# Nanobody mutations at the interface with a SWIM-type domain-containing protein

The target was a SWIM-type domain-containing protein from Eubacteriales.

Target sequence: MTIHGILKSLSAEDLALTKRYYESIQPFEVQPSDTYEFDAEFPAEDGERIIAEITLDENAEIKDLYCTCRAGGLCVHLAAMMYDMEERKTVFFSGCMPR

Starting nanobody, numbered sequentially along the chain: QVQLQESGGGLVAAGGSLRLSCAASGNSFSIMTLGWYRQAPGKERELVASISSFDNTNYADSVKGRFTISRDNAKNTVYLAMASLKPEDTAVYYCAASKSSFLMPSELSESNVDYWGQGTQVTVSS

Computed backbone of the complex, before any changes:
Amino acid sequence: MTIHGILKSLSAEDLALTKRYYESIQPFEVQPSDTYEFDAEFPAEDGERIIAEITLDENAEIKDLYCTCRAGGLCVHLAAMMYDMEERKTVFFSGCMPR
Amino acid sequence: QVQLQESGGGLVAAGGSLRLSCAASGNSFSIMTLGWYRQAPGKERELVASISSFDNTNYADSVKGRFTISRDNAKNTVYLAMASLKPEDTAVYYCAASKSSFLMPSELSESNVDYWGQGTQVTVSS
Repeated sequence: MTIHGILKSLSAEDLALTKRYYESIQPFEVQPSDTYEFDAEFPAEDGERIIAEITLDENAEIKDLYCTCRAGGLCVHLAAMMYDMEERKTVFFSGCMPR
Repeated sequence: QVQLQESGGGLVAAGGSLRLSCAASGNSFSIMTLGWYRQAPGKERELVASISSFDNTNYADSVKGRFTISRDNAKNTVYLAMASLKPEDTAVYYCAASKSSFLMPSELSESNVDYWGQGTQVTVSS
């Protein structure tokens, strides 16, 4: 699965939630931490830091997802990361160019 | 917009195994939260197992260690592998899907299921 594929597949309700959340946390930008690794920090919830990470493979397909808010699932934080990465074309500028 | 069709039900002896399949048509299967429900005669329908888009799972206590939910997004199919079957597992089994991609598997409930299959009968003889 790719970031574009996930965003395209979101329900209208979940996409709208993602966009509202994304706008509510501005200024926001996903940070590359390695060639295929990306992370972001979100505003604290209940005093807890929210950190999310996306790992891609060499074909820019999702290899792993992590967020401190939930174990092992897609969440609004990961979706907001994906939305930012798609809007900024981070994959093209981080060295994870598919070609 | 999504249609679900179960298969693989039937009659099986106690202690036996069976694998249910649910084929989905339509878009967005790959990011849906999916589940299997069952309804025995005279009982309320209950969640048996659920799986997130990224393979995190949840199971009813009565089936833990015996049942395994899995998904194959390339085939738009969700599976329920059932082992060590007991007569009390006799029920109609329903495939379920939610458009709410942000659900943890434990949060799947009838109130947030958007699509239901027709059901497949599993009968476990003693």

All structures and binding outcomes described here were computed, and none was measured in an experiment.

## The loops facing target G72 and D14

The first mutant was S52V+S101N. In the starting nanobody, S52 of CDR2 grazed target G72, and S101 of CDR3 made a backbone hydrogen bond to target D14. Predicted affinity increased, and this mutant became the running best. V52 only brushed target G73, while N101 kept the bond to D14, packed against target L10 and D14, and hydrogen-bonded to the backbone of target S11. Elsewhere, binder F54 lost contact with target L74, and binder N56 lost its hydrogen bond to G72. The longer reach of asparagine may have helped, but its contribution could not be separated from that of the valine.

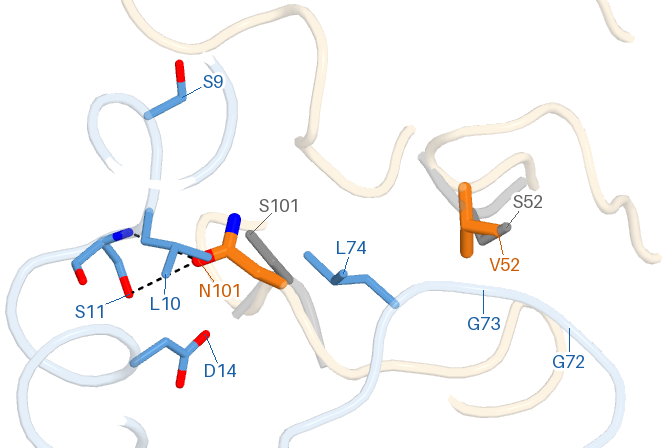
S52V+S101N near target L10, S11, D14 and G73, with old side chains in gray, new ones in orange and target residues in blue. These views use one predicted model apiece and draw its polar contacts as dashes; the description keeps to bonds found in a majority of the models.

S100G+F102M altered CDR3. Binder S100 lay at the edge of target D14, whereas F102 packed against target L10, D14, L17, L74, C75, V76 and A79 and made a backbone hydrogen bond to R70. Predicted affinity decreased sharply, and no reliable complex was modelled. Flexible methionine may have filled this largely hydrophobic site less well than a flat ring, and glycine may have loosened the loop.

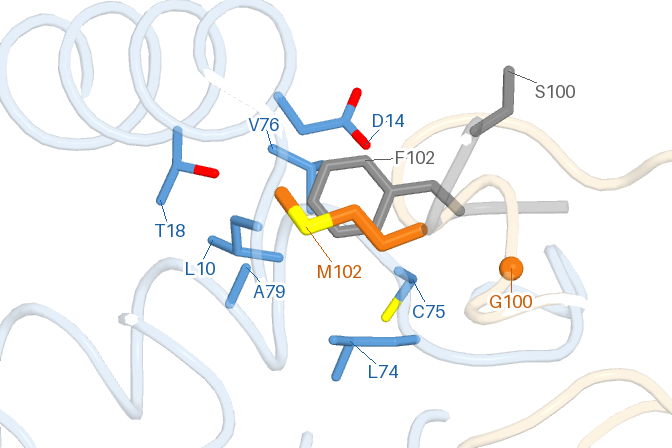
S100G+F102M with target L10, D14, L74, C75, V76 and A79.

## The surface around target L10 and R70

In CDR1, S30G+I31P replaced a serine that just reached target M1 and an isoleucine that rested on target M1, S9 and L10. A large decrease in predicted affinity followed, with no dependable binding position. Glycine frees the backbone, while proline constrains it and removes an amide hydrogen, so either could have reshaped the loop.

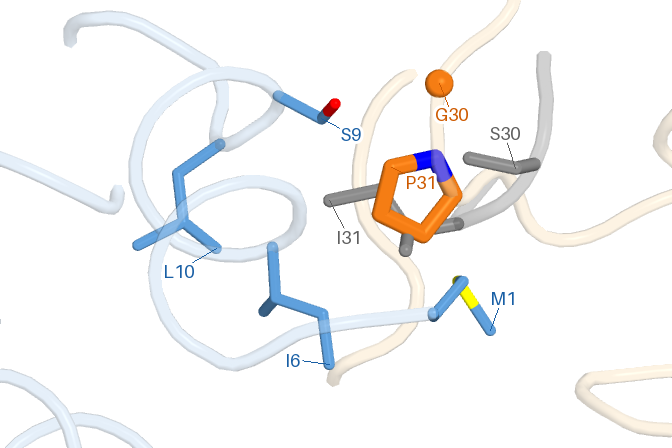
S30G+I31P laid onto the earlier design's pose, beside target M1, I6, S9 and L10.

I31F+F102G exchanged the same isoleucine for an aromatic residue and removed the binder ring that lay among target L10, L17, L74 and V76. Predicted affinity again decreased greatly, and the nanobody could not be placed with confidence. Glycine would have left the hydrophobic site empty, although crowding by F31 may also have contributed.

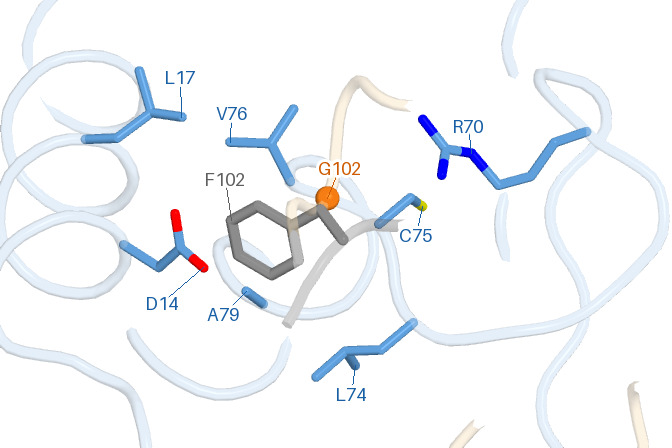
F102G laid onto the earlier design's pose, with target L17, L74, C75, V76 and A79.

K99R+F102D combined a change at binder K99, which lightly touched target S11 and D14, with another replacement of the F102 ring. The mutant showed a steep decrease in predicted affinity and had no well-defined pose. Arginine preserved the charge at position 99, so the aspartate was the likelier cause, since it would have placed a negative charge among hydrophobic residues and near target D14.

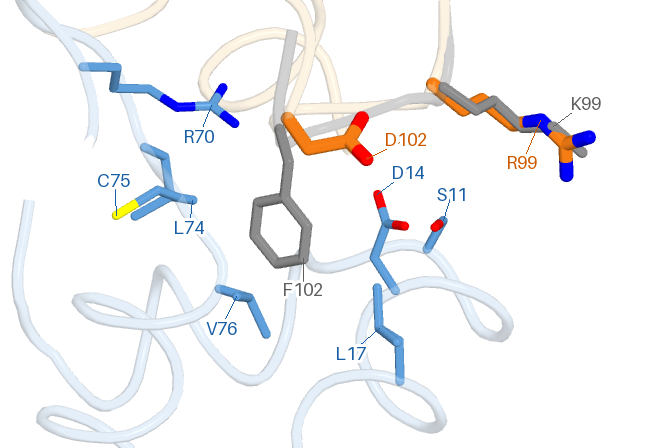
K99R+F102D laid onto the earlier design's pose, near target S11, D14, L17, R70 and V76.

F54V+F102L substituted aliphatic residues for two binder rings: F54, which packed on target M1, I6, I62 and L65, and F102, in the site lined by target L10 and V76. Predicted affinity decreased heavily, and no trustworthy arrangement emerged. Both replacements were hydrophobic but smaller, suggesting that size or shape mattered at one or both sites.

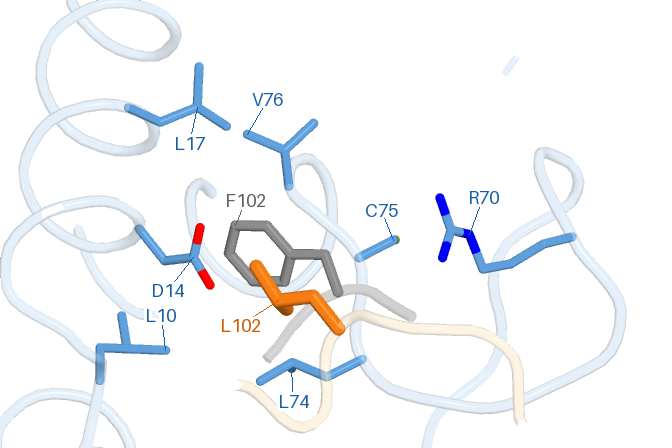
F102L laid onto the earlier design's pose, among target L10, L17, L74, C75 and V76.

S100N+M104P left F102 in place and changed nearby binder residues, S100 beside target D14 and M104 against target R70. The decrease in predicted affinity was large, and the binding position became uncertain. Proline could have both lost the packing on R70 and bent the loop carrying F102, though an effect of the asparagine could not be excluded.

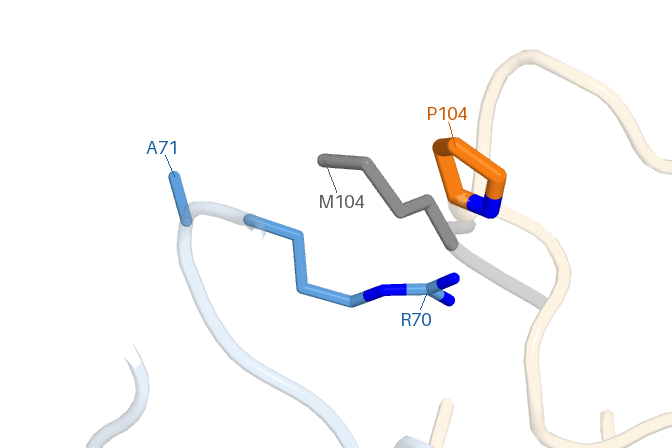
M104P laid onto the earlier design's pose, next to target R70 and A71.

## The stretch from target M1 to D14

I31L+N101S replaced the binder isoleucine on target M1, S9 and L10 with its isomer, and returned the asparagine contacting target L10, S11 and D14 to serine. Predicted affinity was essentially unchanged, and the running best was retained. L31 kept the isoleucine's contacts and added target I6, S101 kept only the backbone bond to D14, and binder F54 lost contact with M1. Either both mutations were nearly neutral or their effects cancelled.

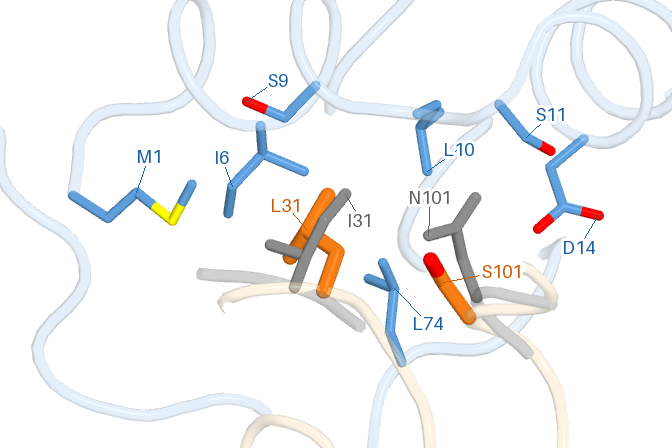
I31L+N101S with target M1, I6, S9, L10, S11 and D14.

S100G+L103I involved two marginal contacts, binder S100 with target D14 and binder L103 with target R70. Predicted affinity decreased severely, and no convincing complex was obtained. Such light contacts did not explain the loss. Both residues lay close to F102, so a flexible glycine or a β-branched isoleucine may have disturbed how CDR3 presented the ring.

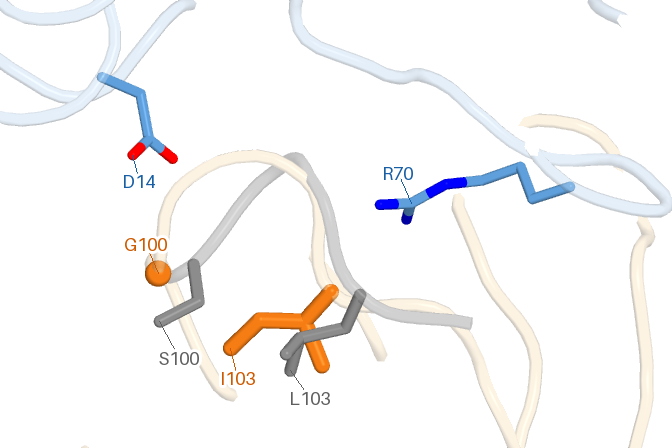
S100G+L103I laid onto the earlier design's pose, beside target D14 and R70.

S30A+N101S changed the binder serine skimming target M1 and again removed the asparagine beside target L10, S11 and D14. This time predicted affinity increased, giving a new running best that differed from the start by S30A+S52V. A30 packed on M1, and S101 kept only its backbone bond to D14. A methyl group plausibly suited the methionine better than a hydroxymethyl group did. Although neither mutation was tested alone, the extra contacts of N101 were evidently dispensable in this combination.

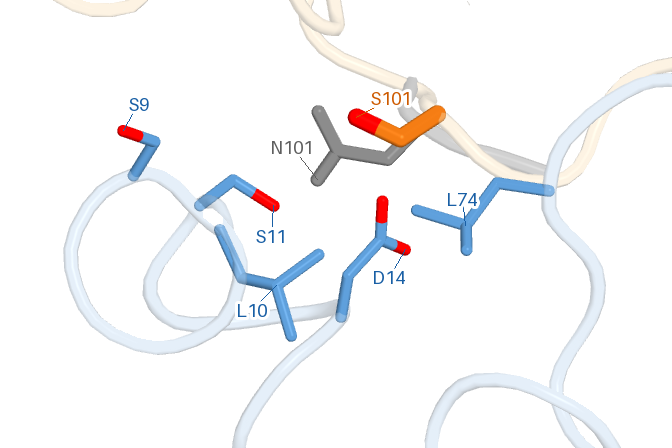
N101S beside target S9, L10, S11 and D14.

## The surface around target I6 and L74

I31V+S53K shortened the binder isoleucine on target M1, S9 and L10 and placed lysine at CDR2 position 53, where serine had grazed target G73 and L74. Predicted affinity decreased substantially, leaving no credible pose. A long, charged side chain may have been hard to accommodate beside G73 and L74, but this mutant alone could not clear the valine.

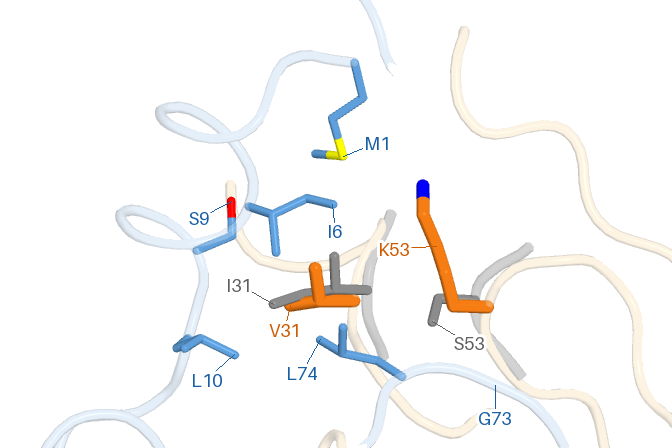
I31V+S53K with target M1, I6, S9, L10, G73 and L74.

S53L+L103E replaced the same serine near target G73 and L74, along with binder L103, which had no consistent target contact in the running best. There was a large decrease in predicted affinity, and the model did not settle on a binding mode. The failure of uncharged leucine as well as lysine was consistent with limited room at position 53, although the glutamate could have unsettled CDR3.

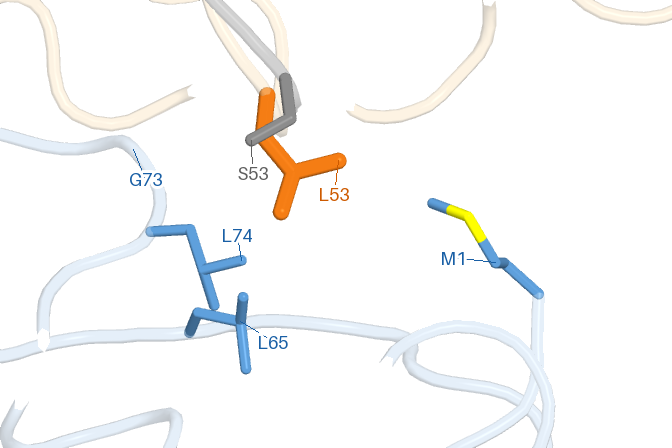
S53L laid onto the earlier design's pose, near target M1, L65, G73 and L74.

I31V+S53A revisited the binder isoleucine on target M1, S9 and L10 and the serine beside target G73 and L74. Predicted affinity increased, and both mutations were carried into the running best. V31 packed on target I6 and S9, while A53 touched G73 and L74 as lightly as serine had. This mutant differed from I31V+S53K only at position 53, which tied that earlier loss to lysine and supported a need for a small side chain. The contacts did not reveal whether V31 or A53 produced the gain.

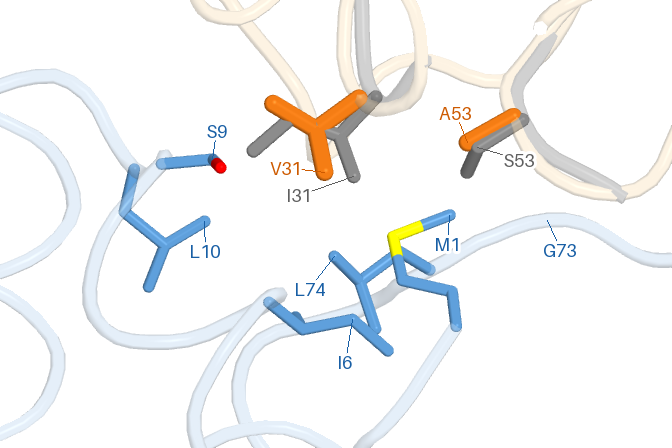
I31V+S53A with target M1, I6, S9, L10, G73 and L74.

V31Y+N56H introduced rings at binder V31, which lay on target I6 and S9, and at binder N56, which packed on target G72 and now hydrogen-bonded to the backbone of A71. Predicted affinity decreased by a wide margin, and no pose could be trusted. Tyrosine may have been too bulky for a site that had accepted valine, leucine and isoleucine, and histidine may not have reproduced the asparagine's hydrogen bond.

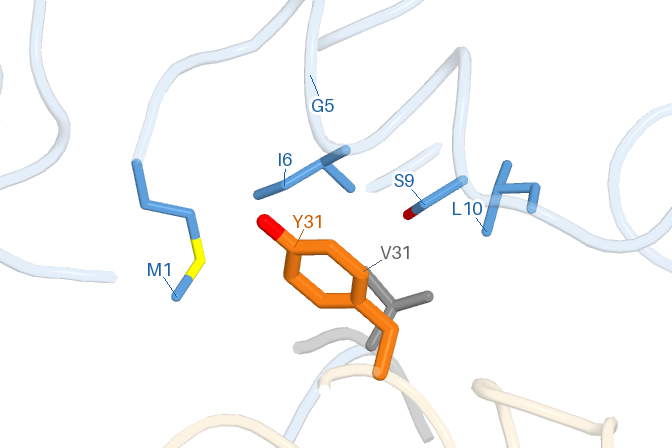
V31Y beside target M1, G5, I6, S9 and L10.

## CDR2 and the patch around target L65

F54L+N56L replaced the binder ring covering target M1, I6, I62 and L65 and the asparagine bonded to target A71. The result was a large decrease in predicted affinity. L54 kept L65 but contacted target G73 and L74 in place of the ring's other partners. L56 still packed on target G72 without the hydrogen bond, and binder A30 lost contact with M1. Leucine apparently could not span the hydrophobic patch at position 54 or supply the polar group at position 56.

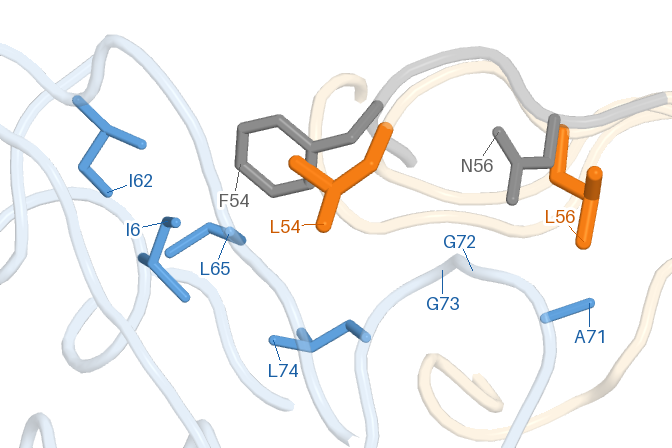
F54L+N56L with target I6, I62, L65, A71, G72, G73 and L74.

V52N+F54G made binder V52, at the edge of target G73, polar and removed the ring from target M1, I6, I62 and L65. Predicted affinity decreased steeply. N52 only grazed target A71 and G73, and G54 only grazed G73 and L74. Binder S28 stopped packing on target S9, while binder N56 and F102 lost their hydrogen bonds to target A71 and R70, respectively. A salt bridge between binder E107 and target R70 did not compensate. These scattered changes suggested that the nanobody had shifted, probably for lack of the ring.

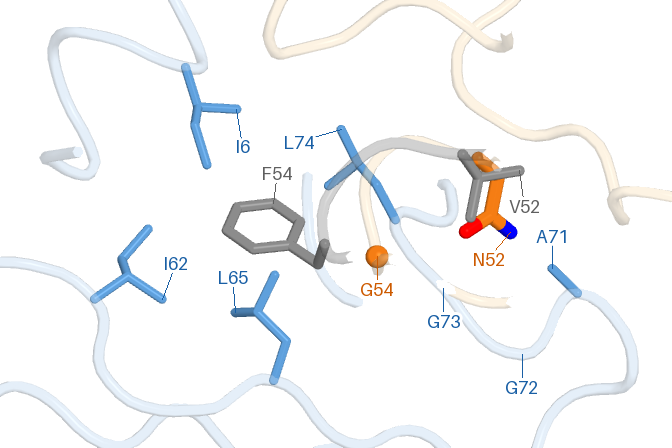
V52N+F54G with target I6, I62, L65, A71, G73 and L74.

F54L+S100R again placed leucine where the ring had covered target M1, I6, I62 and L65, and lengthened the binder serine bordering target D14. Predicted affinity decreased, though less than with F54L+N56L. L54 packed only on L65, and R100 merely grazed D14, forming no salt bridge despite their opposite charges. Binder S28 and A30 lost their packing on target S9 and M1. Reduced coverage of the patch probably contributed to both F54L outcomes, and the milder loss here suggested that retaining N56 helped, although R100 also differed.

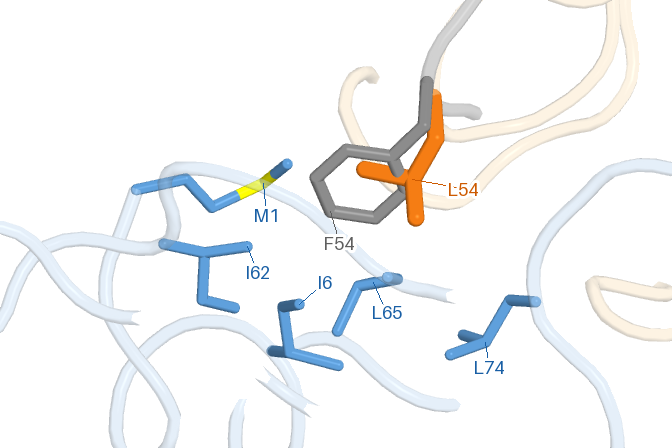
F54L with target M1, I6, I62, L65 and L74.

## What the target wants from a binder

The best design overall carried S30A+I31V+S52V+S53A. Its predicted affinity was much higher than that of the starting nanobody, and its interface was modelled with confidence.

Final sequence: QVQLQESGGGLVAAGGSLRLSCAASGNSFAVMTLGWYRQAPGKERELVASIVAFDNTNYADSVKGRFTISRDNAKNTVYLAMASLKPEDTAVYYCAASKSSFLMPSELSESNVDYWGQGTQVTVSS

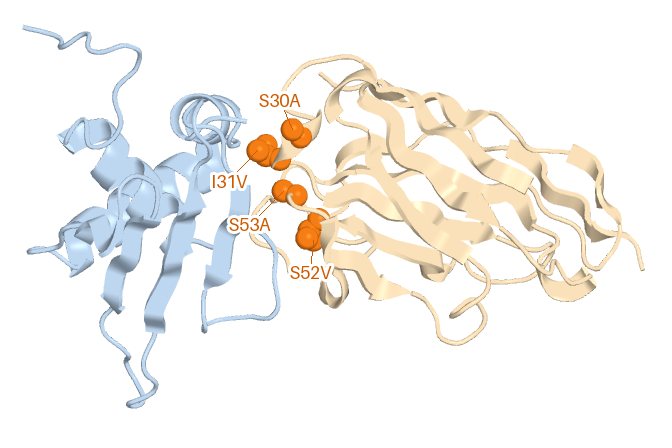
The whole final complex, with the target in pale blue, the binder in pale orange and side chains that differ from the start as orange spheres.

The predictions favored phenylalanine at two binder positions: F102, in the site formed by target L10, L17, L74, C75, V76 and A79, and F54, across target M1, I6, I62 and L65. Every mutant replacing either ring had lower predicted affinity, although each also carried a second mutation.

Around these rings, compact side chains were favored: alanine at binder position 30 against target M1, a modest aliphatic residue at 31 against I6 and S9, and valine at 52 with alanine at 53 near G73. The best design also retained hydrogen bonds from binder S28 and N56 to the backbones of target S9 and A71, backbone bonds from binder S101 and F102 to target D14 and R70, and the packing of binder M104 on R70.

The predictions argued against shrinking either ring or putting charge at binder position 102, against long side chains at 53 and, less conclusively, against aromatic residues at 31, replacement of N56, and glycine or proline in the contacting loops.